# Mutating a minibinder against a winged helix-turn-helix protein

The target is a winged helix-turn-helix domain-containing protein from Alphaproteobacteria.

Target sequence: MPVVRISDATWDRLKRYARPLEDTPDDVIRTALDALDKTLGKTPPKPIRAAPKPRGKKTPQREFRNPLMRVLLDLGGAAFSKDIRDRMEPEVRSMLGAADLAPVSSGDPRWWNAVCWERNDLKKEGLMRSDSDRGIWELSEDGLREARRLSE

Starting binder: NEEEEEEEEYEKQFEEFVKIISKEFKKRGFKPEDKDEMKLLLIVVFEIALDNEVDEDEKNNLNYFADLYGDEFDKFLKEALKIAKKLLKEKQ

Here is the predicted structure of the unmutated complex.
């Protein structure tokens, strides 16, 4: 196990991303490096012809709203985006076709990229909080009411 | 195989796009308020440059950023699209 020195400021940033009792520093670092790898294209890719057009139907972004709100409610109204993605995948699997599974330019699946965009819409509509800690997605009070209504 | 190699080049081109756009943001004095939202914007710009199509979800998503950034967004979008298309053309 390697041992490294990091500044106090960097350590405090790692702790801000860790969920108590759930994330180790290694979990947070691995998540950050996974995100950086995807952003920087470390998964080795290539060439190009024209971008592949989806062969099948792409699921409209709005279809992910209700599953997202339901999953957030089930997780207590707030959760790390990774936990939300892991919980959503089985919930939405039956609606995903090949186009939804294909990667976007960052390497993420198109369905998850669409979920991230739907979160932005929910923030604009006041159903999700805009002031959450980094990596944490939260329903607002209005969002909690709406999610409970959908679960009826 | 060839599909995996295509995906690898695509992600490398996106990585280069991100580097260039980050420099352009700094030159213009833009400060992204949310790193994850900036990533989403750069993805959608690059995807539009790649296939020259804008679907309904992409239109709505760009409107989100137009509302957020105001008058400067149109100038940013035009420049970012030019840069993305140049990068894609140079690699062919």

All structures and binding effects here are computed rather than measured, and may be mistaken.

## Aspartate 67 to tyrosine

Asp67, on binder helix 3, forms a salt bridge with target Lys124. What does tyrosine do there?

The design ranks about the same, so the starting binder remains the parent sequence, on which the next step builds. The binder docks differently, with Tyr67 against target Thr43, perhaps offsetting the lost bridge.

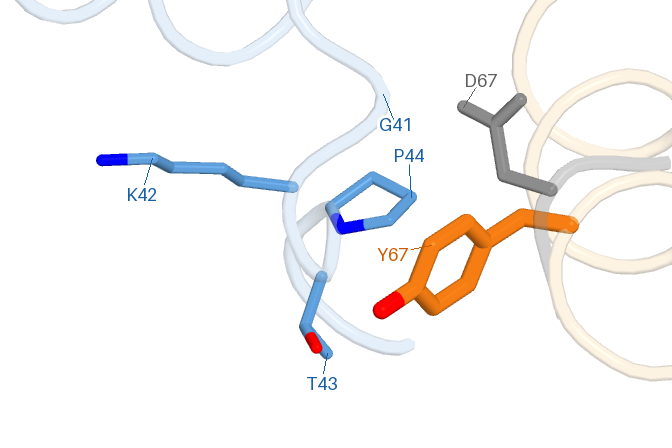
Aspartate 67 to tyrosine near target Thr43, with the old binder laid onto the new pose (old side chain gray, new orange, target residues blue). Only one of the repeated predictions is pictured each time, with dashes for its possible hydrogen bonds; the description keeps to bonds found in a majority of the models.

## Glutamine 13 to glutamate

Gln13, on binder helix 1, has no lasting contact with the target. Does a negative charge matter here?

Predicted affinity rises, and the mutation joins the parent sequence. The pose shifts and Glu13 pairs with target Arg49, an attraction that probably explains the gain.

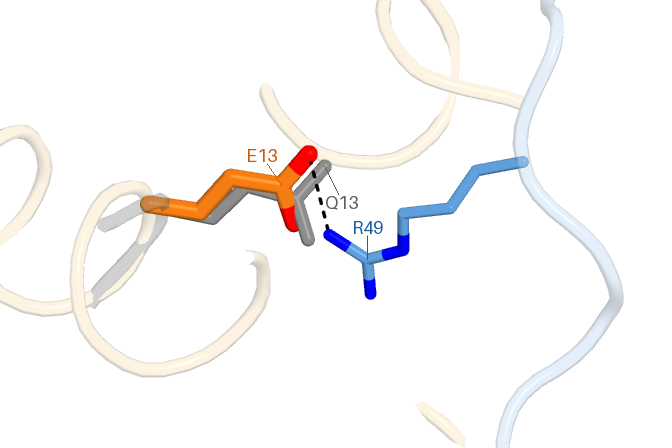
Glutamine 13 to glutamate beside target Arg49, overlaid in the new pose.

## Aspartate 51 to tryptophan

On binder helix 2, Asp51 makes a salt bridge to target Arg55. How does tryptophan fare?

It ranks far lower and is discarded. No reliable pose emerges; lost charge pairing and added bulk are both plausible causes.

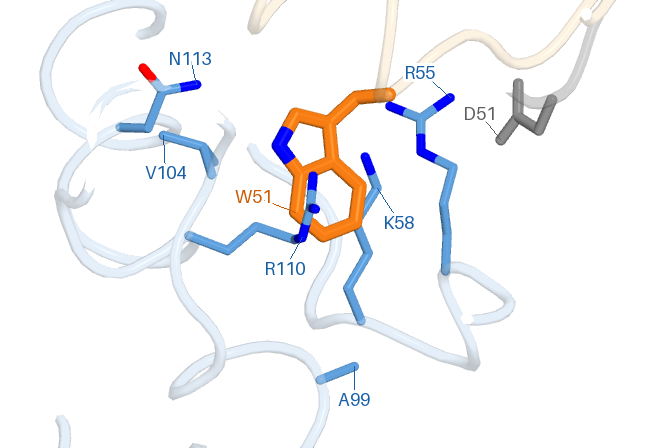
Aspartate 51 to tryptophan, laid onto the earlier pose near target Arg55, Lys58 and Arg110.

## Asparagine 61 to lysine

Asn61, on binder helix 3, hydrogen-bonds to target Gln61 and rests against target Trp117. What happens with lysine?

Computed binding goes up, and Lys61 is kept. It retains both contacts. Elsewhere, binder Asp36 gains salt bridges to target Arg119 and Lys123, binder Glu37 trades its Lys123 bridge for a hydrogen bond to target Asn120, and binder Asp57 leaves Gln61. The longer side chain may let the interface settle more favorably.

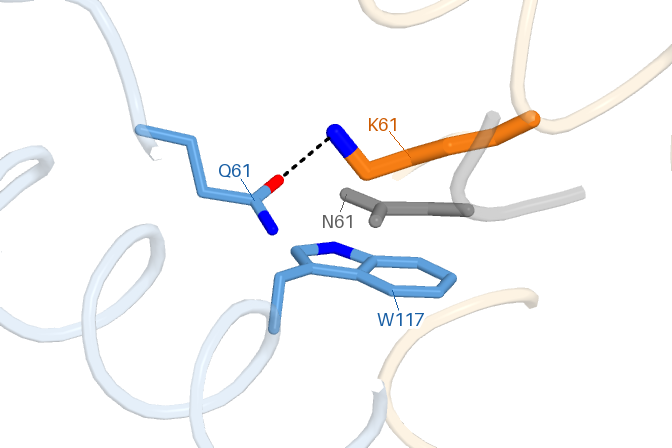
Asparagine 61 to lysine with target Gln61 and Trp117.

## Phenylalanine 14 to tyrosine

Phe14, on binder helix 1, lies against the target's loop residues Ser105 and Ser106. What does adding a hydroxyl do?

The mutation is predicted to be harmful, so Phe14 stays. Tyrosine touches the same serines, but contacts shift elsewhere: binder Asp57 regains target Gln61, while binder Glu13 loses target Arg49 and binder Phe65 loses target Trp117. Accommodating the hydroxyl may displace the binder.

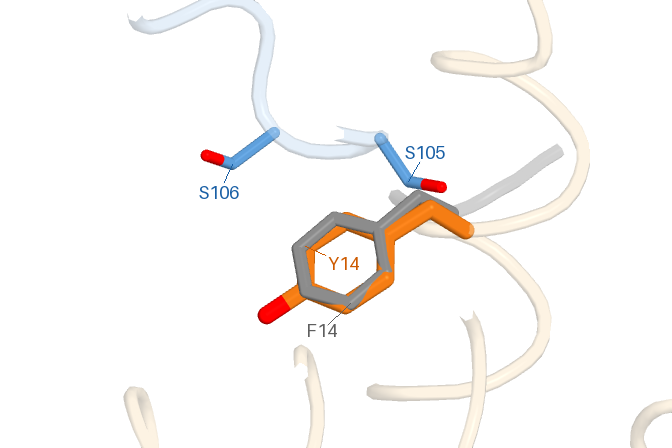
Phenylalanine 14 to tyrosine with target Ser105 and Ser106.

## Glutamate 37 to glutamine

Glu37, on binder helix 2, touches and hydrogen-bonds to target Asn120 and pairs with target Lys124. How does a neutral amide compare?

Predicted affinity falls sharply, and the parent sequence stands. Gln37 keeps the hydrogen bond but loses the salt bridge, and binder Asp36, Lys61 and Tyr64 also lose polar contacts. Since the shape hardly changes, charge is probably what matters.

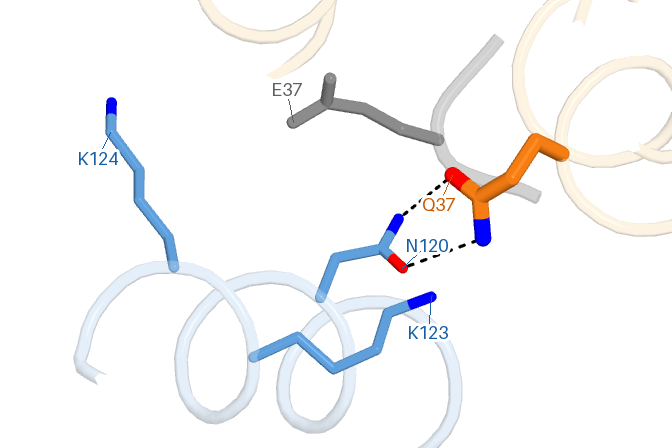
Glutamate 37 to glutamine with target Asn120, Lys123 and Lys124.

## Isoleucine 43 to phenylalanine

Ile43, on binder helix 2, nestles against target Val104 and Ser106. What if it becomes aromatic?

Computed binding goes down steeply, and the mutation is dropped. The binder can no longer be placed with confidence, possibly because the ring is too large to fit against this loop.

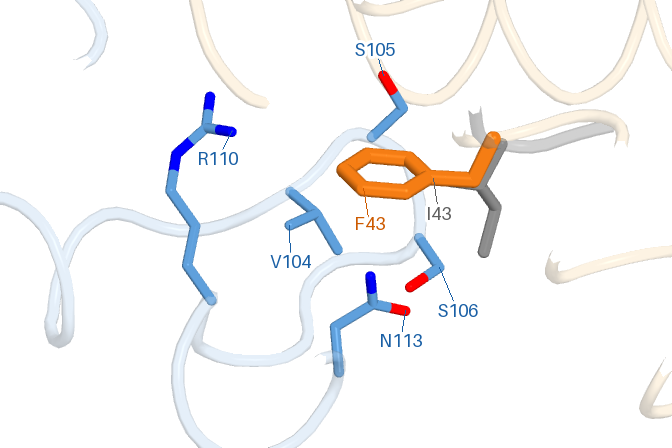
Isoleucine 43 to phenylalanine with target Val104, Ser106 and Arg110.

## Glutamate 3 to arginine

Glu3, early in binder helix 1, has no stable partner on the target. Does reversing its charge matter?

The ranking barely moves, and Glu3 stays. Although the pose shifts, arginine finds no partner either, which likely explains the indifference.

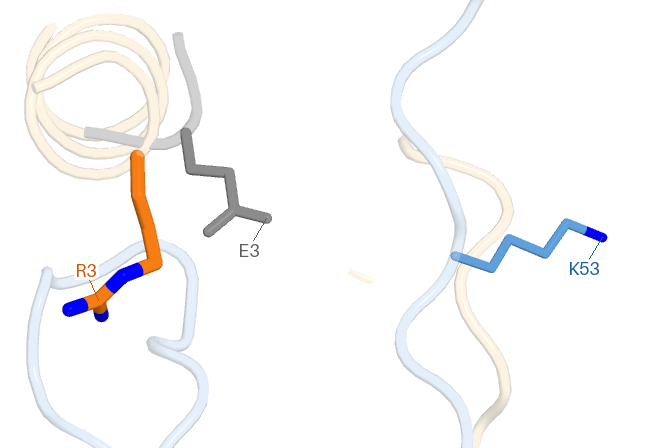
Glutamate 3 to arginine with target Lys53.

## Aspartate 67 to lysine

In the current parent sequence, Asp67 on helix 3 no longer holds onto the target. What does lysine do here?

This step ranks higher and is carried forward. Lys67 makes no steady contact itself, but binder Asp55 now touches target Lys58, and binder Asp57 touches target Gln61 and hydrogen-bonds to its backbone. The benefit appears indirect, and the contacts do not show how it arises.

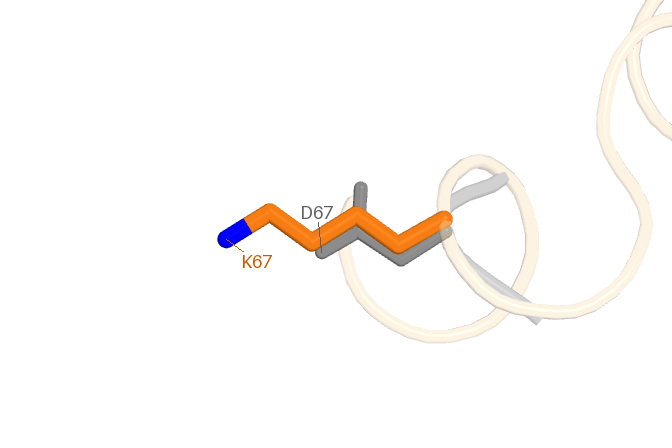
Aspartate 67 to lysine, overlaid in the new pose, with no target residue close enough to draw.

## Isoleucine 43 to leucine

Binder Ile43 still sits against target Val104 and Ser106. How does its isomer leucine compare?

Predicted affinity falls, so isoleucine remains. Leu43 keeps those neighbors and adds target Ser105, yet the contacts just gained by binder Asp55 and Asp57 disappear. Together with the phenylalanine result, this suggests that shape matters here as well as hydrophobicity.

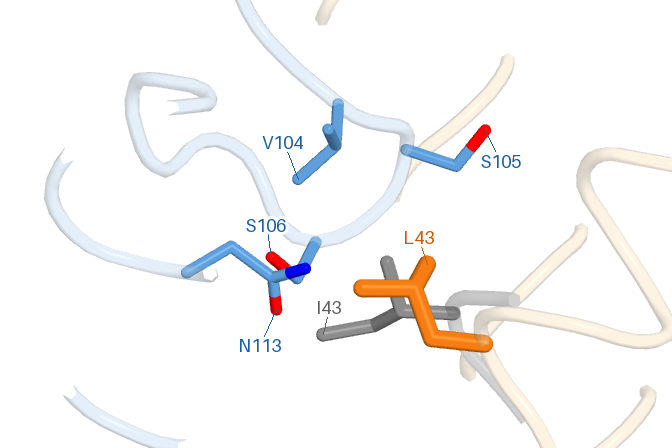
Isoleucine 43 to leucine with target Val104, Ser105 and Ser106.

## Glutamate 47 to serine

Glu47, on binder helix 2, pairs with target Arg110, touches target Val104, and hydrogen-bonds to target Ser105 and, through its own backbone, target Arg55. What follows from serine?

The design ranks lower and is set aside. Ser47 only grazes Ser105 and is probably too short to sustain this network, besides lacking the charge. A new contact between binder Lys91 and target Arg49 does not compensate.

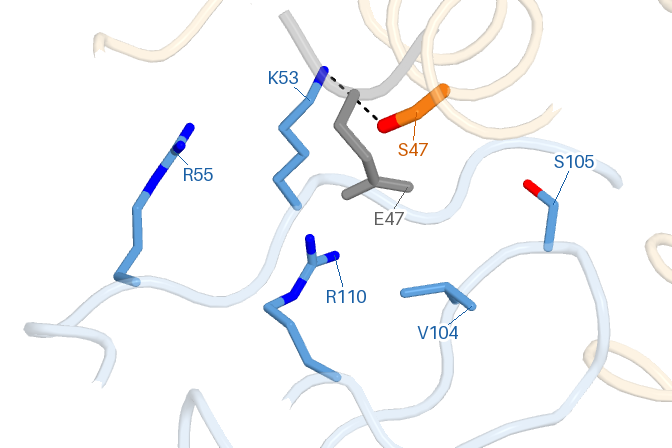
Glutamate 47 to serine with target Arg55, Val104, Ser105 and Arg110.

## Asparagine 52 to glycine

Asn52 sits in a binder loop without a persistent target contact. Does flexible glycine change anything?

It is predicted to be harmless, but is not adopted. Gly52 also stays unengaged, while neighboring Glu53 gains a hydrogen bond to the backbone of target Arg55, apparently with little net effect.

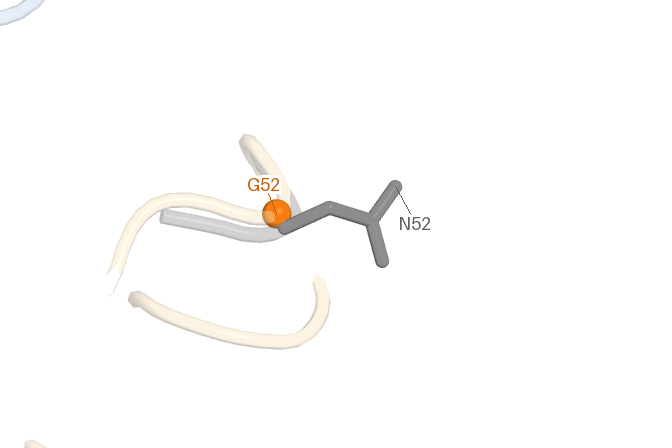
Asparagine 52 to glycine, with no target residue close enough to draw.

## Glutamate 37 to lysine

Binder Glu37 still engages Asn120 and Lys124 on a target helix. What does a positive charge do?

The design ranks far lower, and Glu37 is retained. No dependable pose is found. Repulsion from the target's nearby lysines is a likely cause, consistent with the cost of merely neutralizing this position.

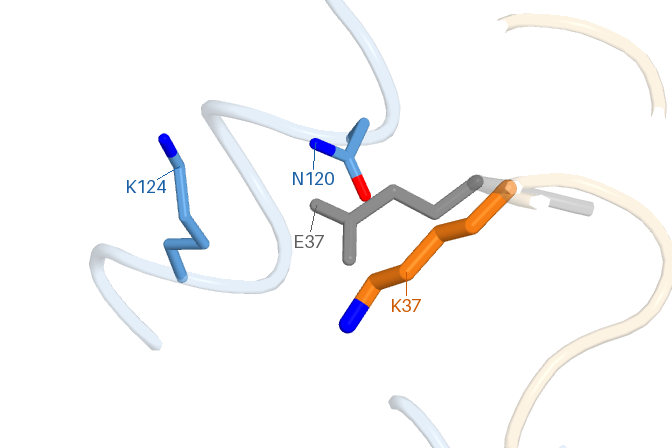
Glutamate 37 to lysine with target Asn120 and Lys124.

## Valine 44 to methionine

Val44, on binder helix 2, leans on target Trp117. How does a longer hydrophobic side chain fare?

Computed binding is essentially unchanged, so valine stays. Met44 only brushes the ring; other binder residues around Trp117 may make this contact less critical.

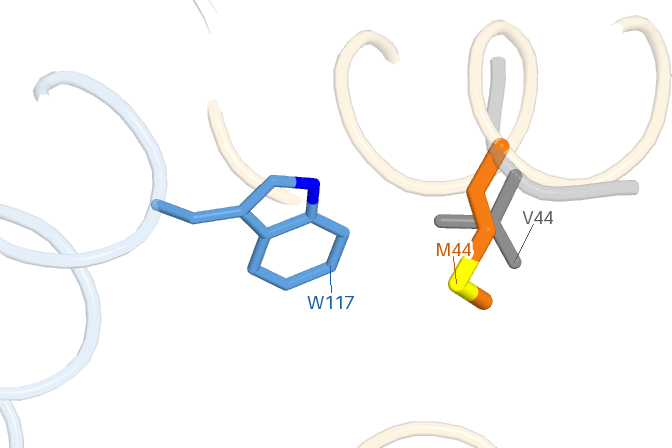
Valine 44 to methionine with target Trp117.

## Lysine 86 to glutamate

Lys86, on binder helix 4, makes no sustained contact with the target. What does the opposite charge do?

Predicted affinity holds about level, and the parent sequence is unchanged. Glu86 also lacks a partner, so the charge here probably matters little.

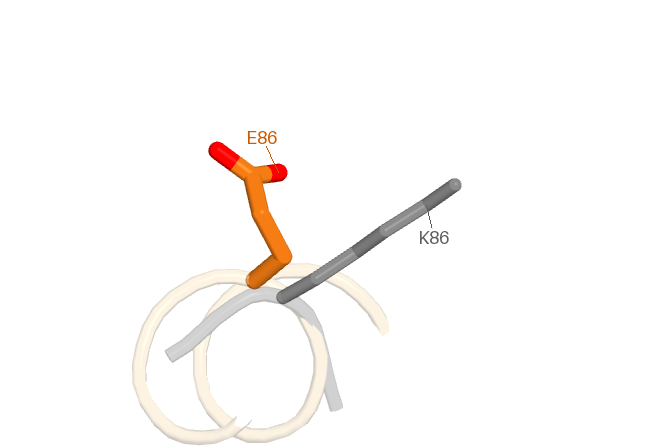
Lysine 86 to glutamate, with no target residue close enough to draw.

## The resulting design and what the predictions favor

The best design carries glutamine 13 to glutamate, asparagine 61 to lysine and aspartate 67 to lysine. It ranks far higher than the start, with a confidently predicted interface.

Final binder: NEEEEEEEEYEKEFEEFVKIISKEFKKRGFKPEDKDEMKLLLIVVFEIALDNEVDEDEKNKLNYFAKLYGDEFDKFLKEALKIAKKLLKEKQ

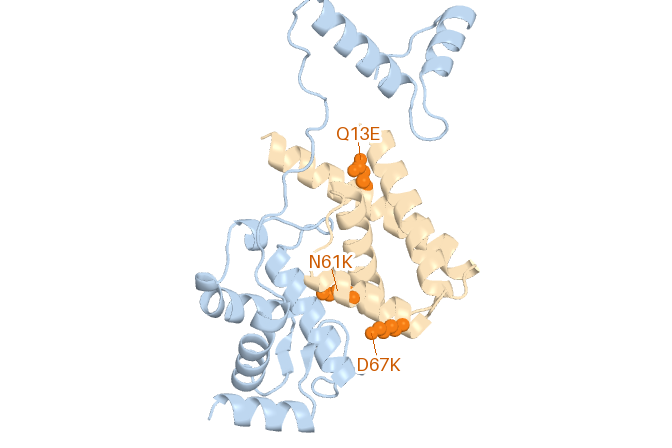
The final complex, with the target pale blue, the binder pale orange and the mutated side chains as orange spheres.

The predictions favor acidic binder residues facing the target's basic ones: Glu37 at Lys124, Glu47 at Arg110 and Asp51 at Arg55. Binder Glu13 is also favored, although its bridge to target Arg49 is absent from the final model.

Against the target's Val104 to Ser106 loop, they favor phenylalanine at binder position 14 and isoleucine at 43. Target Trp117 is covered by binder Leu40, Val44, Lys61 and Phe65, with lysine preferred to asparagine at 61 and methionine tolerated at 44. Lysine at 67 seems to help indirectly, while the mutations tried at 3, 52 and 86 make little difference.

The predictions argue against neutralizing or reversing the charge at binder position 37, and against serine at 47, tryptophan at 51, tyrosine at 14, and leucine or phenylalanine at 43.